# Fitting a helical minibinder to a Halobacteriales HTH domain

The target is a helix-turn-helix (HTH) domain-containing protein from Halobacteriales, and the starting design is a 77-residue minibinder.

Target sequence: MVTGPPRTILRLLDEQGQLPVTAIAEELDRHPVTVDRQCYDLQQDGHIRMATSGGAYALTEEGRNRLSESSNSADPVQ

Starting design: MKKKAIAKLRRLLAKAKKADKKGLKKIERDVYKTIFSLARKSIGPRLRRRLLDMLEEAAENQEEAISAIEKIIKILA

The predicted pose of the binder on its target:
């Protein structure tokens, strides 16, 4: 089950734009292979994509929607 | 090319033998980067995954990191 850490990656990419695994790992203080696996899973789900051949990832539209959905689910319309 | 990557990994192995906890984290990021760069040019995704899994098992333990890097070098050599 994927919780917490993958959502944190989405937030980081939203805030900082395109980042490679090593920058994400440094920022989140996580093992780079763990981040690589988490990014692979997020890519499989369509939430991020490889933005450059150098390995930087960026959010997709779906990834931005996923992140926004999580923060907006308690929003004021009620 | 594999020769350049192996040379980098040997230098990182030497650093890992002397590293404290903070230095070990940086070394593992540098090993990841070396494998990632090699995967784009020289090795397939199955071998890449295998090498990365070996690195992940090190879990920021100095002895395990040394062992993992040594094994990776042997596979590539």

All structures and outcomes here are computed rather than measured, so read every effect on binding as a prediction.

The binder meets the target with helices 2 and 3. On helix 2, Tyr32 rests against the target's Val21, Thr22, Pro32 and Asp36, hydrogen bonding to that aspartate. Around it, Lys25 pairs with target Asp29, Glu28 hydrogen bonds to target His31, Arg29 lies across target Glu26 and Pro32, and Phe36 touches target Gly55.

On helix 3, Leu52, Leu55 and Glu56 surround the target's Val33, with Glu56 also bonding to target Thr34 and Arg37. The binder's Arg48 and Arg49 form salt bridges with target Asp36, though Arg49 sits near the like-charged target Arg37.

Each candidate mutates the working design, the best binder so far, and is compared with it.

## The face around target His31 and Pro32

The E28L, R40T candidate shows sharply reduced predicted binding. Leucine cannot make Glu28's hydrogen bond to target His31, while the binder's Arg40 has no lasting contact to lose. That suggests position 28 is responsible, but the variant has no reliable pose in which to check.

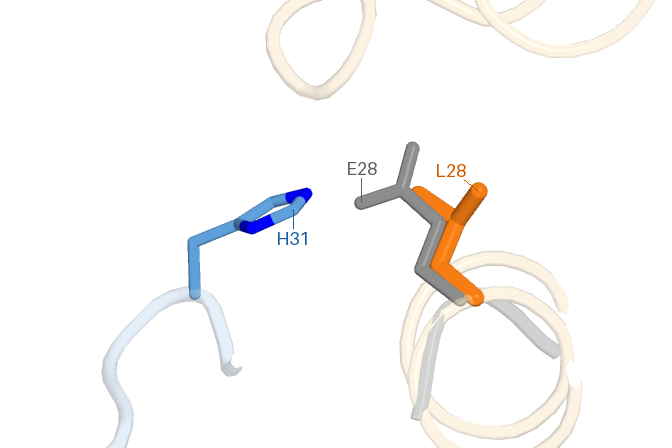
E28L beside target His31, overlaid on the earlier design's pose, with the old side chain gray, the new one orange and target residues blue. The close-ups each come from a single predicted structure, whose polar contacts are dashed; the text follows the consensus of the predictions, so the two can differ.

The complex bearing R29A and A65V is likely far looser than with the working design. Alanine removes most of the long Arg29 side chain that covers target Glu26 and Pro32, whereas the binder's Ala65 has no steady target partner. The placement becomes uncertain, plausibly through lost packing.

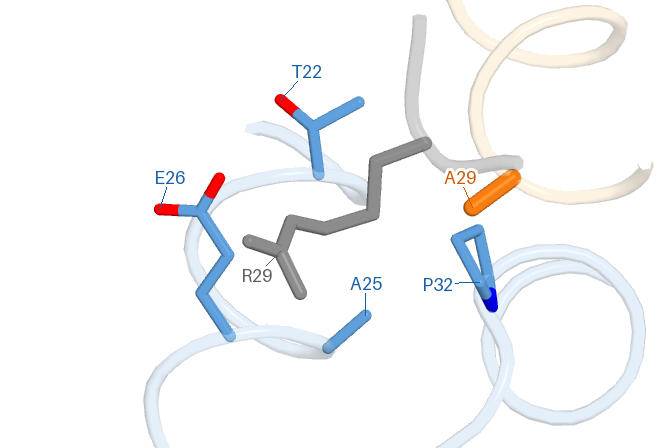
R29A with target Thr22, Ala25, Glu26 and Pro32.

With E28D and E56D in place, the binder appears to underperform the working design badly, and its pose is unresolved. Both mutations keep the charge but shorten the side chain by one carbon. The acids may no longer reach target His31 from position 28, or target Thr34 and Arg37 from position 56.

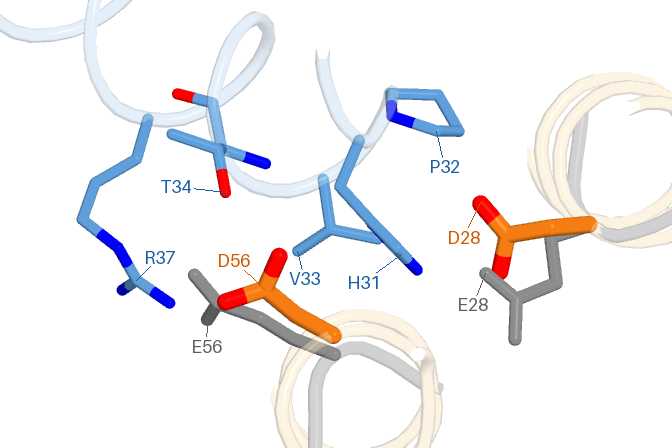
E56D and E28D on the earlier design's pose, with target His31, Pro32, Val33, Thr34 and Arg37.

If E28N, F36Y, R48H and E56Y are tested together, they should come out behind the working design. Replacing Arg48 and Glu56 gives up the charges that pair with target Asp36 and Arg37, and the contacts to target His31 and Gly55 are disturbed too. With no dependable pose, these effects cannot be separated.

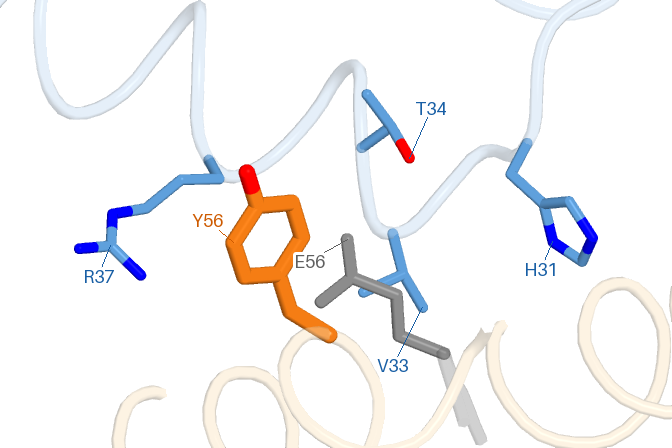
E56Y with target His31, Val33, Thr34 and Arg37.

The E28Y, L55Y candidate shows much weaker predicted binding. The binder's Glu28 and Leu55 both meet target His31, and Leu55 also touches target Val33. Two aromatic rings may crowd this spot, although the model is too uncertain to show a clash.

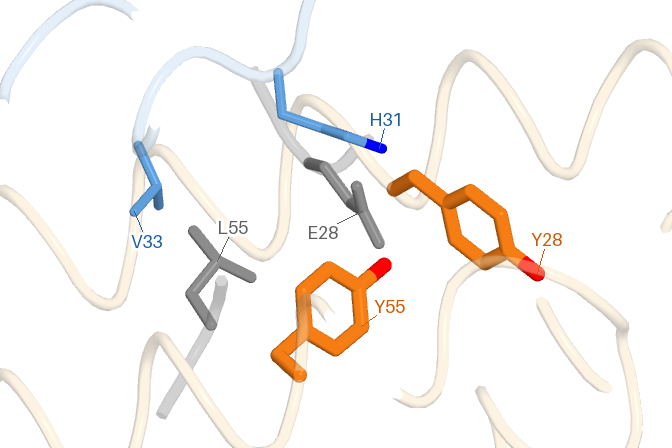
E28Y and L55Y near target His31 and Val33.

## The patch from target Val21 to Arg37

The complex carrying R29N, Y32Q, K33T and L55I is likely far looser than the working design's. The binder loses Tyr32's ring and Arg29's long chain, which both cover target Pro32, and Leu55 changes shape against target His31 and Val33. Its Lys33 only grazes target Thr22. Smaller polar residues probably cover this patch poorly, and no clear pose emerges.

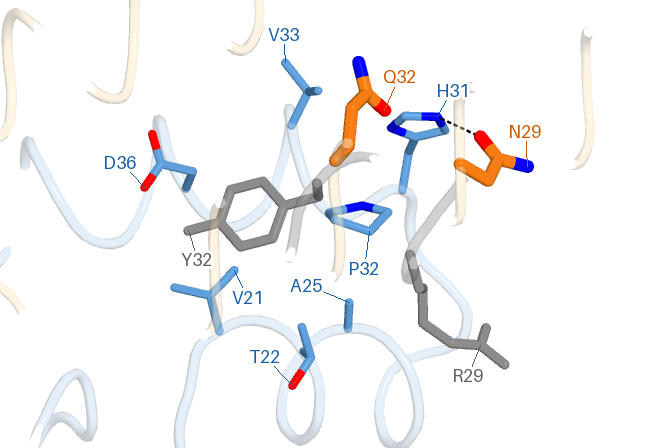
Y32Q and R29N among target Val21, Thr22, Pro32 and Asp36.

With K25N, R40H, L52I and E56L, the binder appears to fall well short of the working design. Neutral residues at 25 and 56 cannot form the salt bridges to target Asp29 and Arg37, and isoleucine reshapes the contact with target Val33. Any of these could contribute to the poorly defined complex.

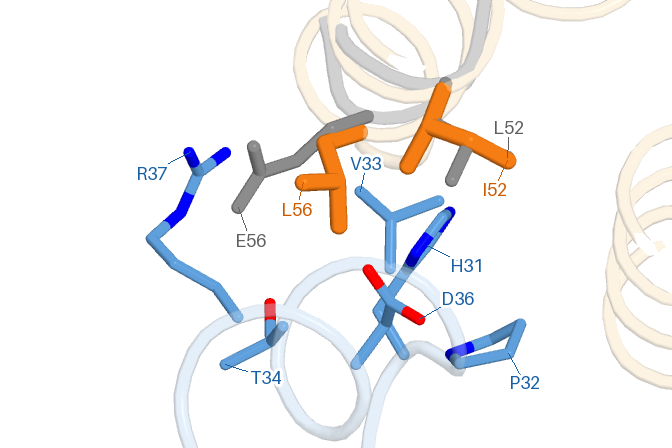
E56L and L52I on the earlier design's pose, near target Val33, Thr34 and Arg37.

If L52F and E60L are tested, they should land far behind the working design. The binder's Leu52 presses on target Val33, while Glu60 sits in a loop without a steady partner. A rigid phenyl ring may fit that valine less well than leucine, though no trustworthy pose confirms it.

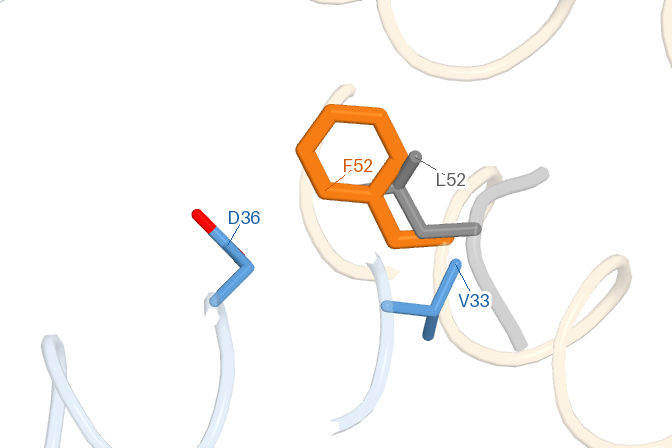
L52F beside target Val33 and Asp36.

The E28L, Y32W candidate shows a large drop in predicted binding and cannot be placed reliably. Leucine again removes the hydrogen bond to target His31. Tryptophan is larger than Tyr32 and lacks the hydroxyl that can bond to target Asp36, so extra ring surface seems no substitute.

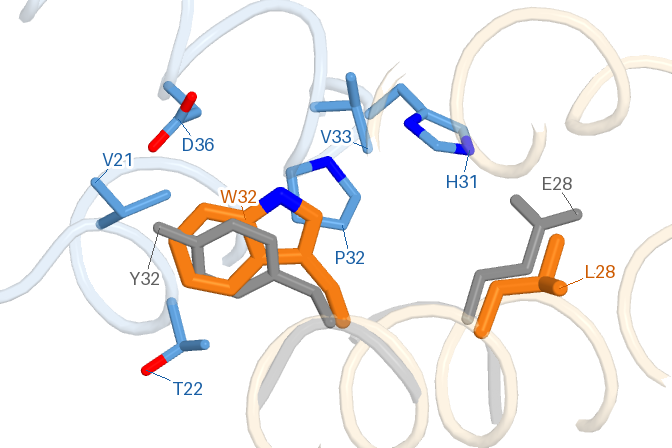
Y32W and E28L on the earlier design's pose, with target Val21, Thr22, His31, Pro32 and Asp36.

The complex with Y32F and E56D is likely much looser than with the working design. Phenylalanine keeps the ring but cannot hydrogen bond to target Asp36, and aspartate has less reach toward target Thr34 and Arg37. The pose is unsettled, hinting that polar contacts help position the binder.

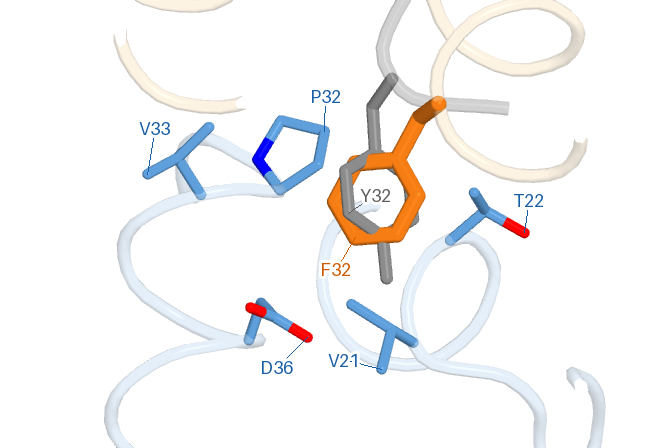
Y32F against target Val21, Thr22, Pro32, Val33 and Asp36.

## Helix 2 from target Thr22 to Asp36

With R29Y and K33M in place, the binder appears to trail the working design by a wide margin and has no convincing pose. Tyrosine keeps bulk over target Glu26 and Pro32 but lacks arginine's flexibility and charge, so size alone may not suffice. The methionine replaces only a glancing contact with target Thr22.

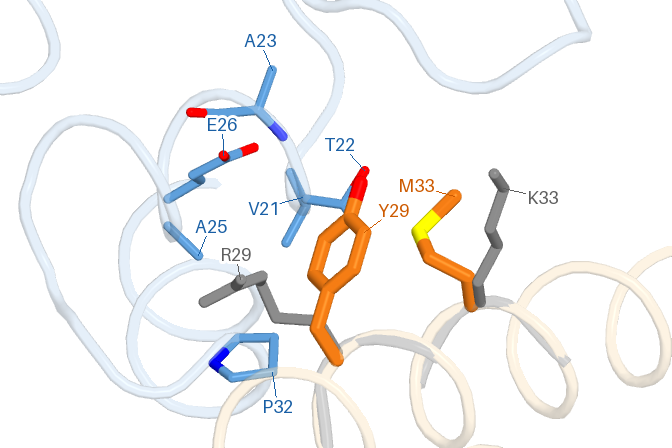
R29Y and K33M on the earlier design's pose, near target Thr22, Glu26 and Pro32.

If K8R and R29S are tested, they should finish far behind the working design. The binder's Lys8, on helix 1, has no regular target contact, so suspicion falls on serine's short reach toward target Glu26 and Pro32. The pose is again uncertain, as with every Arg29 replacement so far.

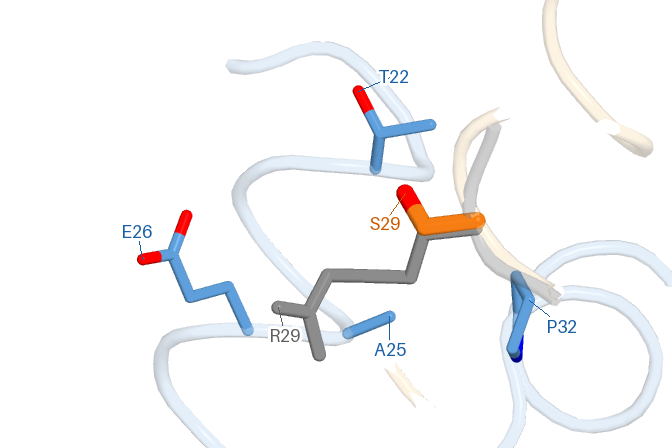
R29S on the earlier design's pose, with target Thr22, Ala25, Glu26 and Pro32.

The Y32F, K33T candidate shows reduced predicted binding, without a well-defined complex. This time the binder keeps Glu56, and Lys33 gives up only a faint touch on target Thr22. Losing the tyrosine's hydrogen bond to target Asp36 is therefore the likelier cause, though it is not isolated.

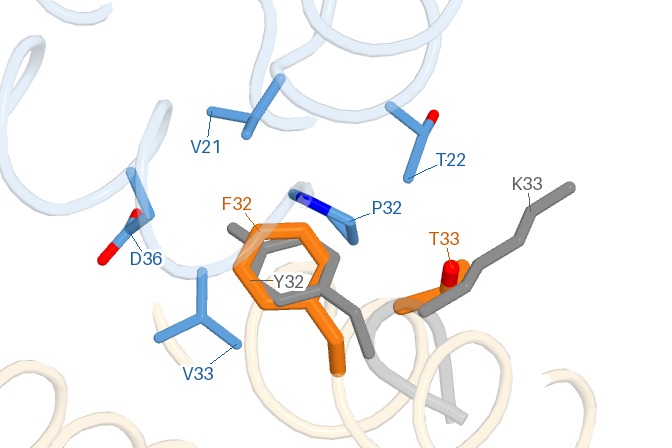
Y32F and K33T with target Val21, Thr22, Pro32, Val33 and Asp36.

The complex bearing E28T and F36K is likely tighter than with the working design. Thr28 trades glutamate's hydrogen bond for packing against target His31 and Pro32. The binder's Lys36 swaps phenylalanine's contact with target Gly55 for a salt bridge to target Asp36. Elsewhere, Ala59 settles against target His31 while Leu55 loses its packing on target Val33.

A compact residue by the two rings and a positive charge by the acid both make chemical sense, and either could drive the gain. The hydrogen bond from position 28 is apparently dispensable here. Both mutations enter the working design.

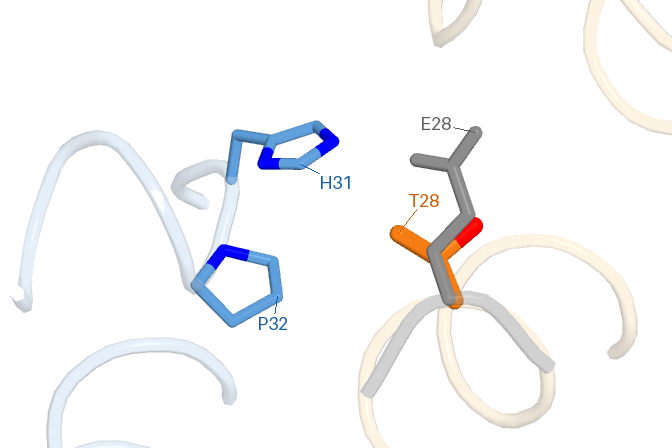
E28T beside target His31 and Pro32.

## Helix 3, its loop and target His31

With A59K in place, the binder appears to outbind the working design. Ala59 sits against target His31, but the lysine only brushes it, and the binder's Glu60 now lies near the like-charged target Asp29. These contacts do not explain the gain. A59K is carried forward.

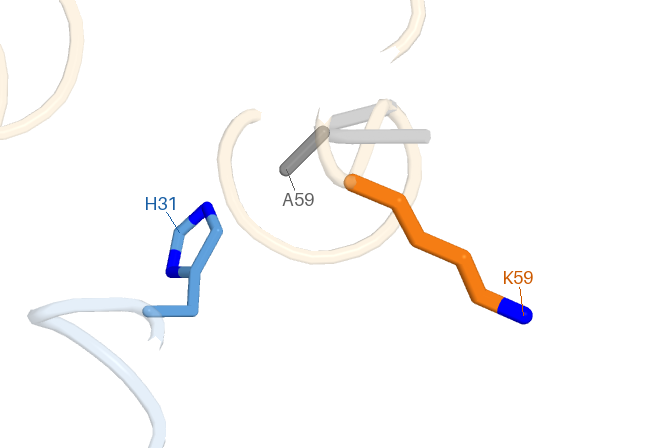
A59K next to target His31.

If K18V and T28V are tested, they should come out about level with the working design. Val28 packs on target His31 and Pro32 just as the similarly shaped threonine does, suggesting that the hydroxyl adds little. Binder position 18 has no steady contact either way, and neither mutation is adopted.

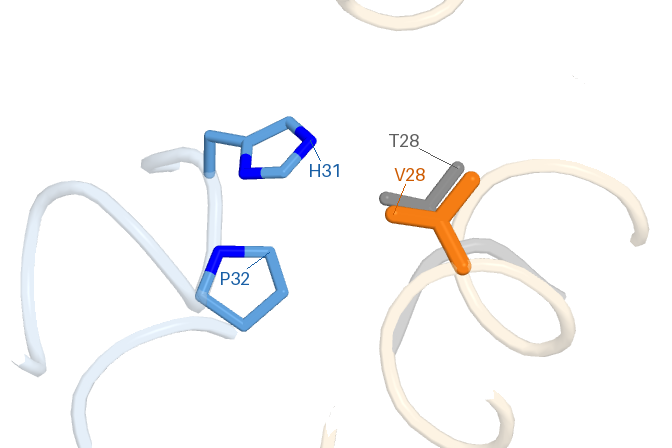
T28V against target His31 and Pro32.

The T28V, L55I candidate shows greatly reduced predicted binding and no secure pose. In the working design, Leu55 now packs on target His31 and Val33 and makes a backbone hydrogen bond to the histidine. Since Val28 was just tolerated, isoleucine is the main suspect, perhaps because branching beside the backbone spoils this close fit.

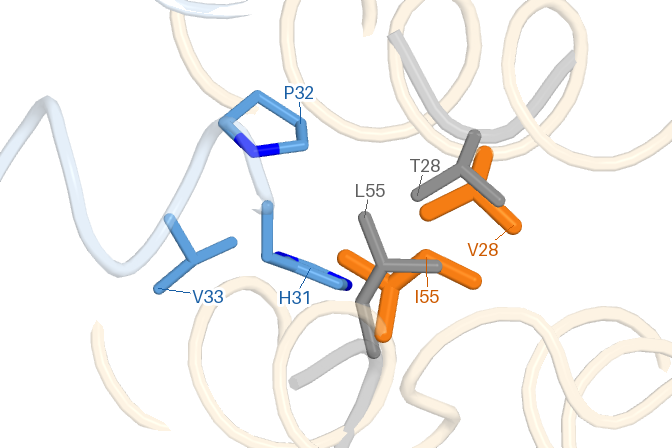
L55I and T28V on the earlier design's pose, with target His31, Pro32 and Val33.

The complex carrying L52V, D53A, L55W and E60K is likely far looser than the working design's. One leucine against target Val33 shrinks, the other becomes much bulkier, and Asp53's current salt bridge with target Arg37 is removed. Lys60 could in principle relieve the repulsion with target Asp29, but the uncertain pose reveals no such benefit.

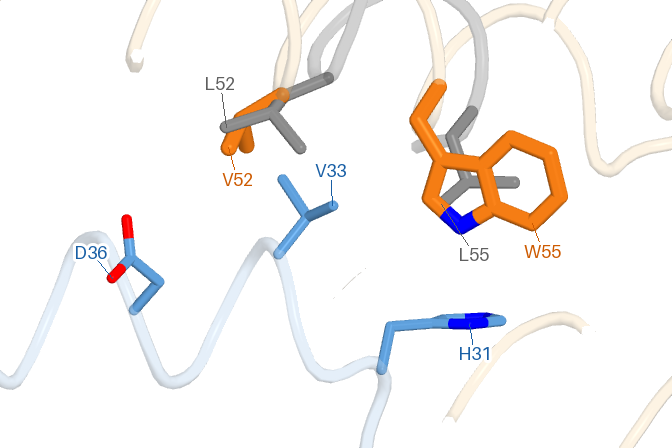
L55W and L52V near target His31, Val33 and Asp36.

With M1S, T28V, K33V and K59G in place, the binder appears to outbind the working design. Val28 keeps the packing on target His31 and Pro32, while the binder's Val33 and Gly59 skim target Thr22 and His31 as the lysines did. Position 1 still has no steady contact. The contacts offer no reason for the gain, and all four mutations are kept.

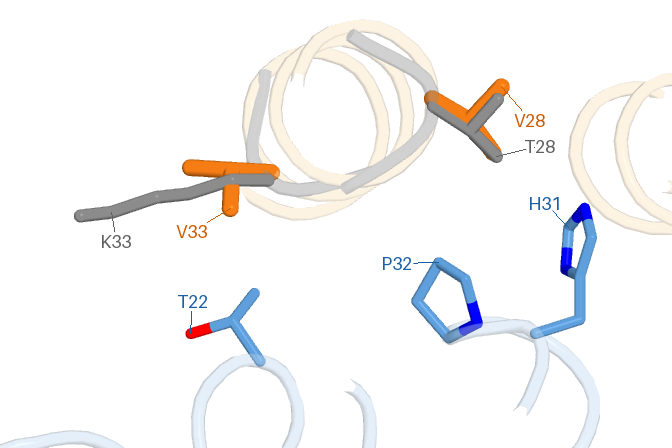
T28V and K33V with target Thr22, His31 and Pro32.

## What this target wants from a binder

That candidate is the best overall, with a confidently modelled interface and far better predicted binding than the start. It differs from the starting design by M1S, E28V, K33V, F36K and A59G.

Final design: SKKKAIAKLRRLLAKAKKADKKGLKKIVRDVYVTIKSLARKSIGPRLRRRLLDMLEEAGENQEEAISAIEKIIKILA

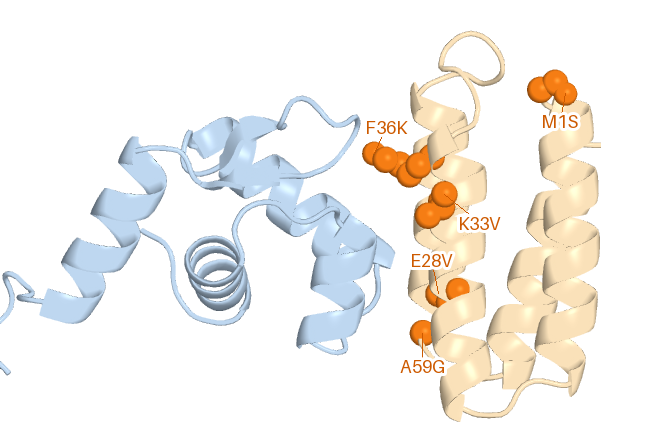
The whole final complex, with the target pale blue, the binder pale orange and side chains that differ from the start as orange spheres.

The predictions favor close packing around the target's His31, Pro32 and Val33. On the binder, that means a small branched residue, valine or threonine, at 28 and leucines at 52 and 55. They also favor Arg29 lying across target Thr22, Glu26 and Pro32, and Tyr32 covering the neighboring patch while hydrogen bonding to target Asp36.

Around this core, the preferred design matches charges: Lys25 to target Asp29, Lys36 to target Asp36, and Glu56 to target Arg37, with a hydrogen bond to target Thr34. Binder positions 33 and 59 are peripheral and accept quite different side chains.

The predictions argue against replacing the binder's Arg29 or Tyr32, shortening or neutralizing Glu56, and putting aromatic or beta-branched residues at 52 or 55. Those mutations always came with others, so each warning is an inference from combined changes.